# Reshaping a minibinder against a carrier domain

Our target was a carrier domain-containing protein from Nocardioidaceae. Its site was largely helical, with hydrophobic side chains bordered by acidic ones.

Target sequence: MTIDTTEATLDRVGEAITDVIGPDHSAGTLTADTLLFGSLPELDSLALVELITVLEDRFGFEMDEDDINAEVFESVGSLAEYVGAQLG

Starting minibinder, 79 residues: SREKRIIKRIYREIKRRIRERLAEIKRNIRGRRALAKARKALRKDIREELLAEPSEEERPYAKAELAFAALLIYVLSLN

Every structure here was predicted, and every outcome came from comparing modelled interfaces, with nothing measured.

At the outset, the binder's first helix laid Y11, I14 and I18 around target V49. From its second helix, R39 and R43 formed salt bridges with target E50, while L76 on its fourth met target F37, I68, N69 and F73.

## 1. I14M/A69P/A70E

I14M/A69P/A70E gave a predicted gain over the start and became the running best. On helix 4, A69 had only grazed target S45, whereas proline settled against F37, D44, S45 and L48. Binder E70 also reached target F37, and M14 kept isoleucine's partners. Proline often suits the start of a helix, and its broader packing plausibly helped, though no mutation was tested alone.

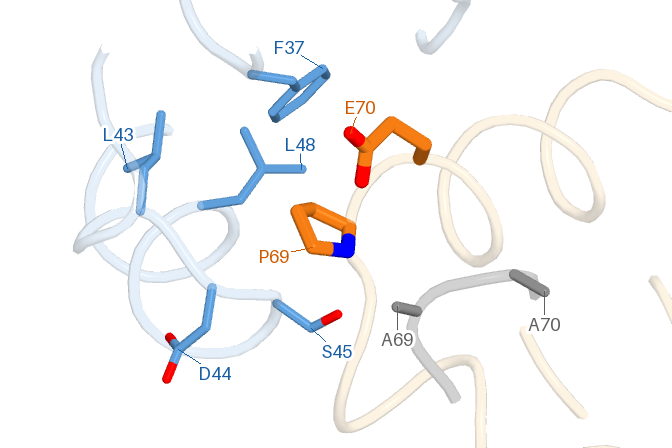
A69P/A70E near target F37, D44, S45 and L48, with the old binder laid onto the new pose (old side chains gray, new orange, target blue). Dashes in these pictures mark polar contacts in a single prediction; some don't hold up in repeat predictions, and the text doesn't count them.

## 2. Y11V/F68L/I73F

Y11V/F68L/I73F came out level in silico, so the running best stayed. Valine gave up most of the tyrosine's packing on target V49, I52, E65 and I68, while the new phenylalanine added target A70. Binder L68 preserved a backbone hydrogen bond to target S45. Either the changes offset each other or each mattered little.

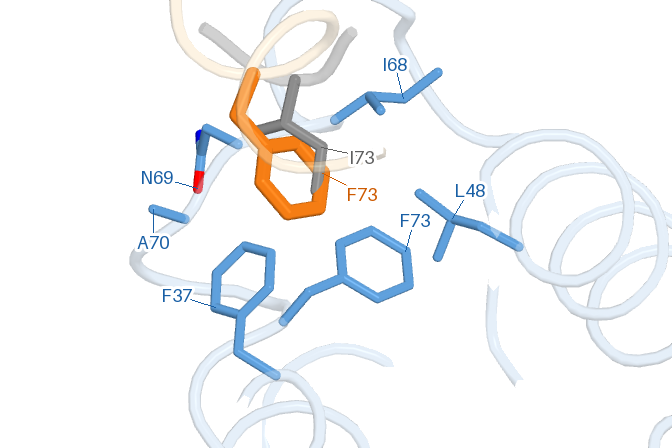
I73F among target F37, L48, I68, N69, A70 and F73.

## 3. K15H/A67Q

K15H/A67Q made no appreciable predicted difference and was dropped. On helix 1, histidine replaced lysine's salt bridge to target E56 with a hydrogen bond, perhaps an adequate substitute. Binder position 67 still only brushed target D44 and S45.

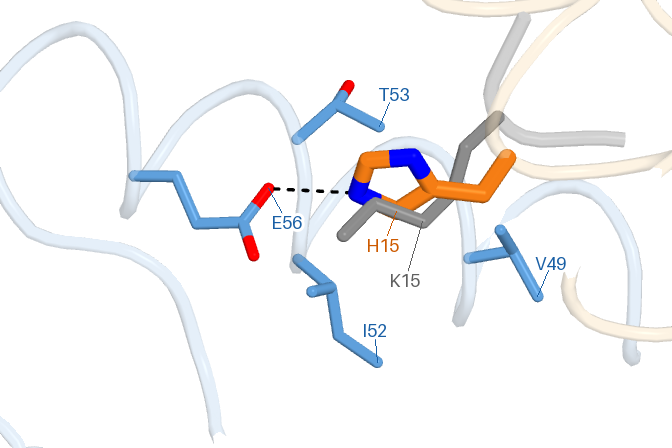
K15H beside target V49, T53 and E56.

## 4. M14F/S77H

M14F/S77H underperformed the running best in silico. Both positions kept their partners: target L46 and V49 for the first, target N69 for the second. However, binder K15 lost target T53, and binder P69 lost target L48. The bulkier rings may have disturbed the surrounding fit.

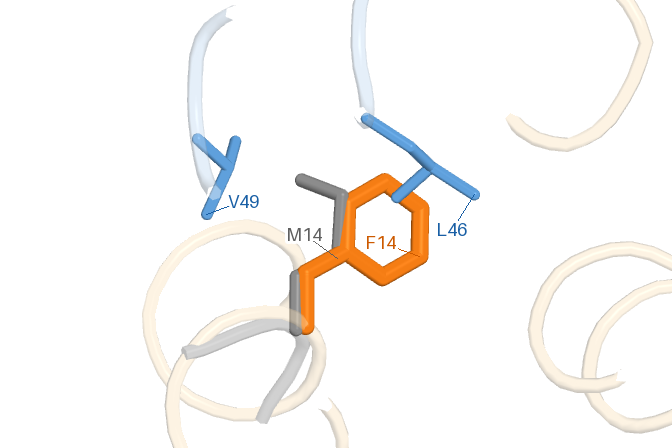
M14F against target L46 and V49.

## 5. E65T/L66N

With E65T/L66N, the prediction was essentially unchanged, and so the running best stood. Both new helix 3 residues made backbone hydrogen bonds to target S45, while binder F68 lost its own. Such bonds need no particular side chain, which may explain the tolerance.

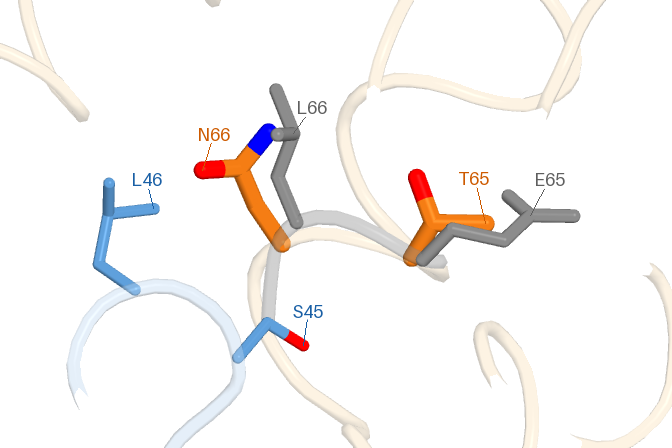
E65T/L66N near target S45 and L46.

## 6. L22A/R39L/R43M

L22A/R39L/R43M brought a predicted loss. The helix 2 arginines had paired with target E50 and hydrogen-bonded to the backbone of target D19 and V20. Leucine and methionine could do neither, and binder A22 no longer reached E50. Removing positive charge from this acidic patch was the likely cost.

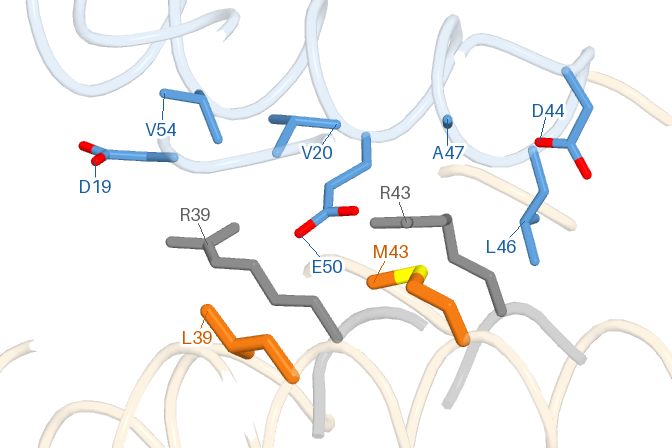
R39L/R43M facing target D19, V20, L46 and E50.

## 7. L22V/L66M/E70A

L22V/L66M/E70A roughly tied the running best in silico and was not kept. Binder M66 gained packing on target L46 and a backbone hydrogen bond to S45. Meanwhile, the smaller V22 and A70 only skimmed target E50 and F37, respectively, so the effects may have cancelled.

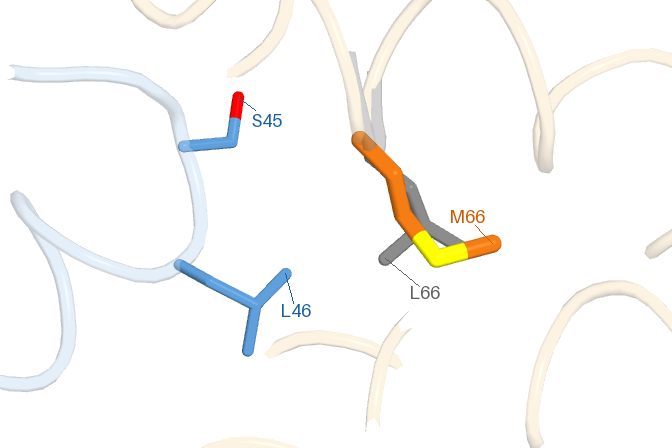
L66M beside target S45 and L46.

## 8. R12Y/I18T/L66M

A large predicted loss followed R12Y/I18T/L66M. This candidate could not be placed reliably, leaving its contacts unknown. Previously, binder R12 had formed a salt bridge with target E65, and I18 had covered target L46, V49 and E50. Since candidate 7 tolerated L66M, suspicion fell on the lost charge or on polar threonine facing a largely hydrophobic surface.

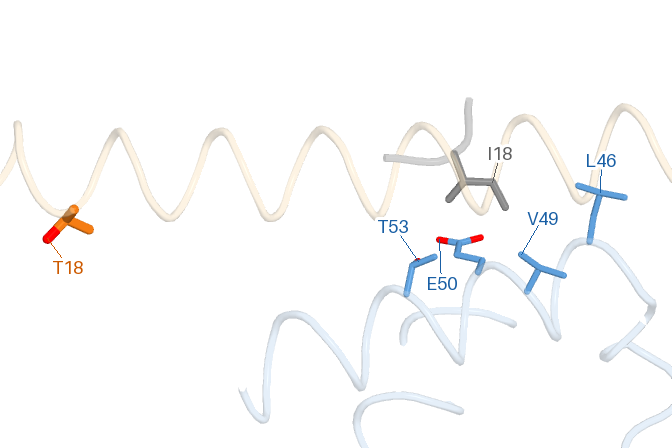
I18T laid onto the earlier design's pose, near target L46, V49, E50 and T53.

## 9. Y11P/K15R

Y11P/K15R underperformed in silico. Binder R15 retained the salt bridge to target E56, but P11 scarcely reached target V49, and binder K4 and K8 lost contacts too. Valine had shed much of the same tyrosine packing in candidate 2 without a net penalty, so proline's distortion of helix 1 seemed the likelier cause.

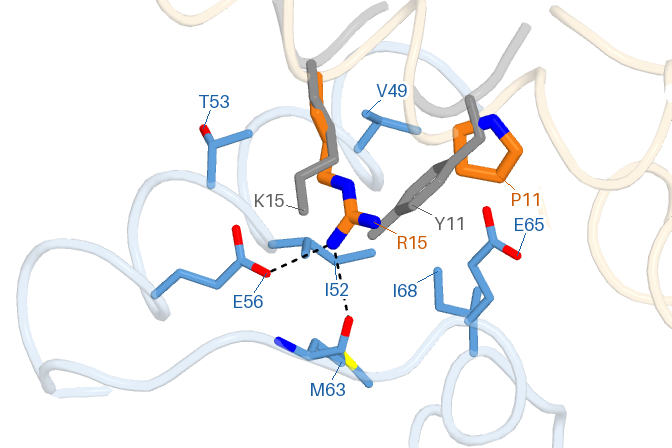
Y11P/K15R opposite target V49, I52, E56, E65 and I68.

## 10. L42M/I73V

L42M/I73V outperformed the running best in silico and took its place. On helix 2, methionine lightly touched target E50, where leucine had made no steady contact. On helix 4, valine kept target F37, I68, N69 and F73 but released L48. These contacts did not explain the gain or reveal which mutation supplied it.

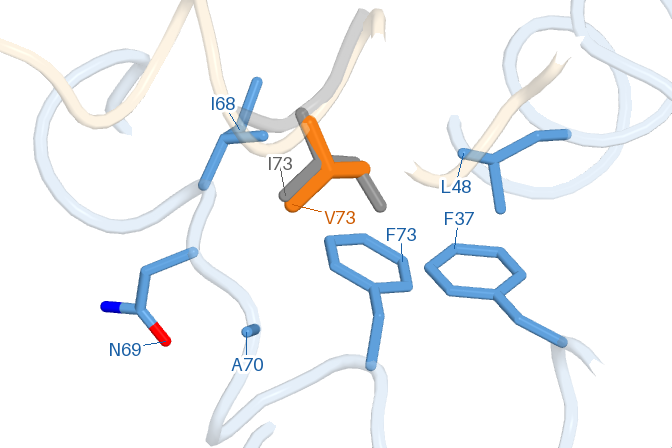
I73V among target F37, L48, I68, N69 and F73.

## 11. A67V/L72I/V73A

A67V/L72I/V73A produced a predicted loss against the new running best. Binder I72 rested on target S45, but V67 and A73 made no stable contact, and binder F68 lost its backbone bond to S45. Alanine was probably too short to reach the hydrophobic patch formed by target F37, I68 and F73.

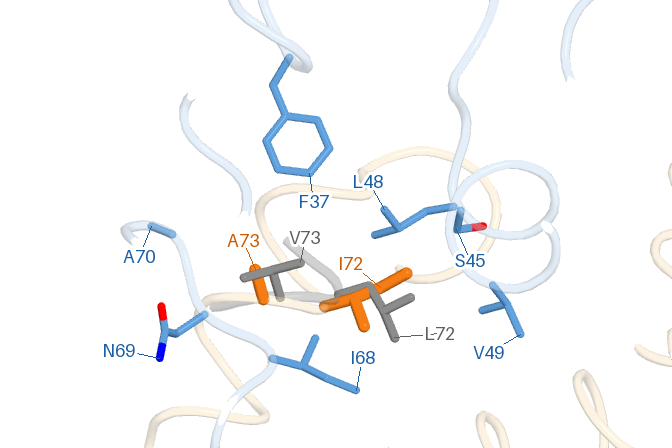
L72I/V73A near target F37, S45, I68 and N69.

## 12. Y11R/R39K/F68M

Y11R/R39K/F68M fell far behind in silico, and no dependable pose emerged. Arginine introduced charge where binder Y11 had covered target V49, I52 and I68. Lysine kept the charge of binder R39 but perhaps could not bridge target E50 and the D19 backbone. Either might have hurt, and a role for F68M could not be excluded.

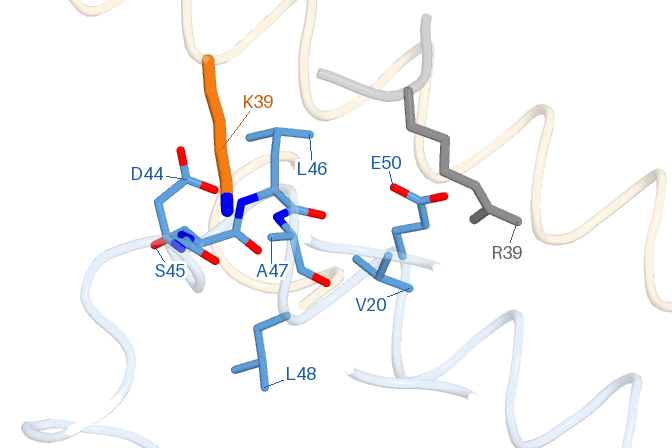
R39K laid onto the earlier design's pose, with target V20, A47 and E50.

## 13. K8L/E65V

For K8L/E65V, the predicted loss was large, and the binder's placement was uncertain. Leucine could not reproduce the salt bridge from binder K8 to target D66. Binder E65 had made a backbone bond to target S45, but candidate 5 had tolerated threonine, similar in shape to valine, at that position. That pointed tentatively toward K8L.

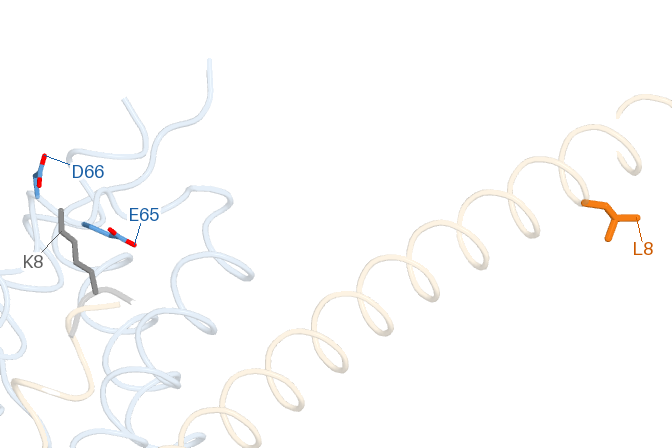
K8L laid onto the earlier design's pose, beside target E65 and D66.

## 14. R12H/V73L

R12H/V73L underperformed heavily in silico, leaving no trustworthy contacts to inspect. Mostly neutral histidine would poorly replace the binder arginine paired with target E65, echoing candidate 8. Leucine might also have fitted badly near target F37, although isoleucine and phenylalanine had both been accommodated there.

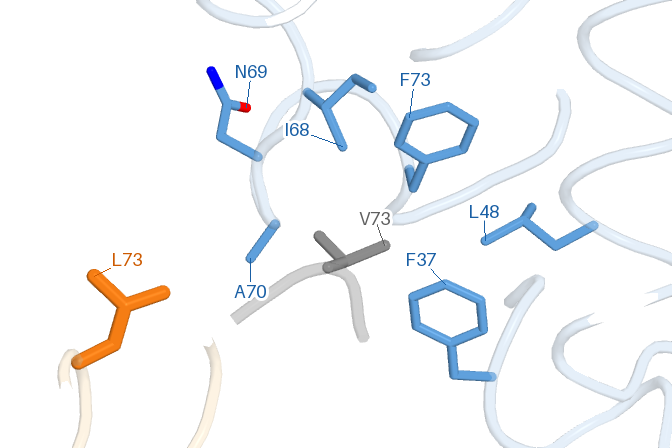
V73L laid onto the earlier design's pose, among target F37, I68, N69 and F73.

## 15. E24V/A41Q/E57D

E24V/A41Q/E57D led to a steep predicted loss. None of these binder positions, spread over helices 1 to 3, touched the target steadily before or after. Elsewhere, binder K15 and L22 lost their packing on target T53 and E50. The contacts offered little explanation, though all the replacements generally favor helices less.

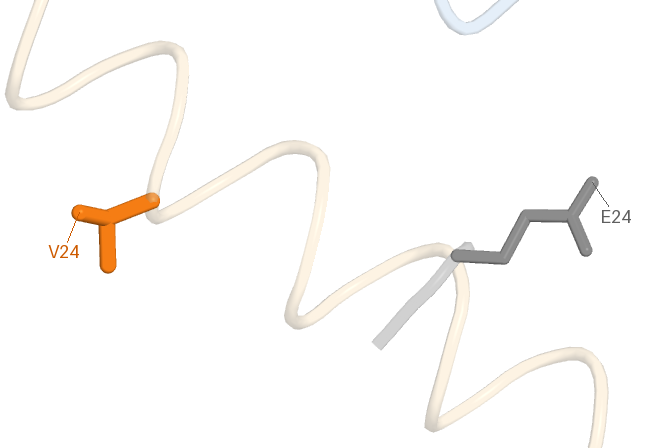
E24V with the old binder laid onto the new pose, and no target residue close enough to draw.

## 16. R43Y/A67T/E70W

R43Y/A67T/E70W substantially underperformed the running best in silico. Binder Y43 still lay against target L46 and A47, but traded the E50 salt bridge for a hydrogen bond and lost the bond to target V20's backbone. Binder T67 and W70 kept their predecessors' partners. As in candidate 6, losing the arginine was a plausible but unisolated cause.

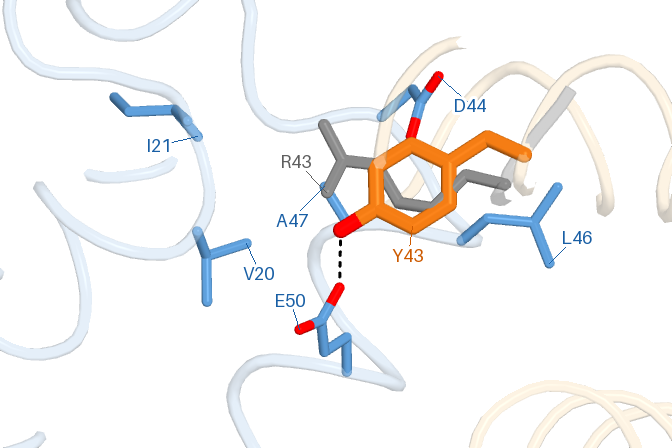
R43Y beside target V20, L46, A47 and E50.

## What the target wanted

The best design overall was candidate 10, which carried I14M/L42M/A69P/A70E/I73V and outperformed the start in silico, with a confidently modelled interface.

Final sequence: SREKRIIKRIYREMKRRIRERLAEIKRNIRGRRALAKARKAMRKDIREELLAEPSEEERPYAKAELAFPELLVYVLSLN

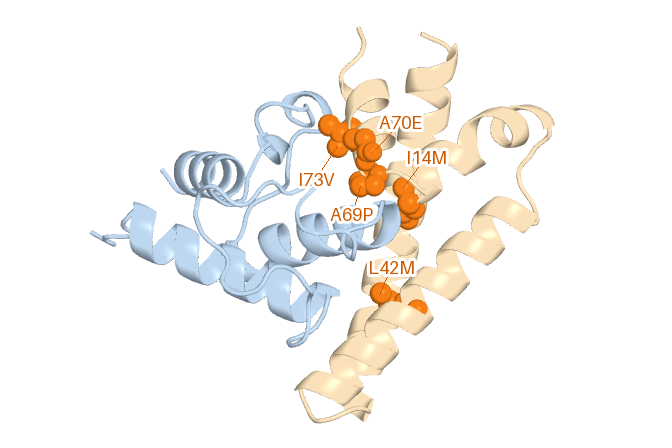
The final complex, with the target pale blue, the binder pale orange and side chains changed from the start as orange spheres.

The predictions favored a hydrophobic center. Binder Y11, M14 and I18 covered the surface around target V49, while compact P69 and V73 met the patch around target F37. Between these regions, binder positions 65 and 68 made backbone hydrogen bonds to target S45.

Around that center, they favored positive charge: binder K8 and R12 for target D66 and E65, binder K15 and R19 for target E56, and binder R39 and R43 for target E50 and the nearby backbone. Position 15 also accepted a hydrogen-bonding histidine.

Because mutations always came in groups, the cautions remained inferences. The predictions argued against removing the binder's charges at 8, 12, 39 or 43, placing proline or arginine at 11, adding rings at 14 and 77 together, making 18 polar, or shrinking 73 to alanine. Even away from the interface, they favored keeping helix-friendly residues.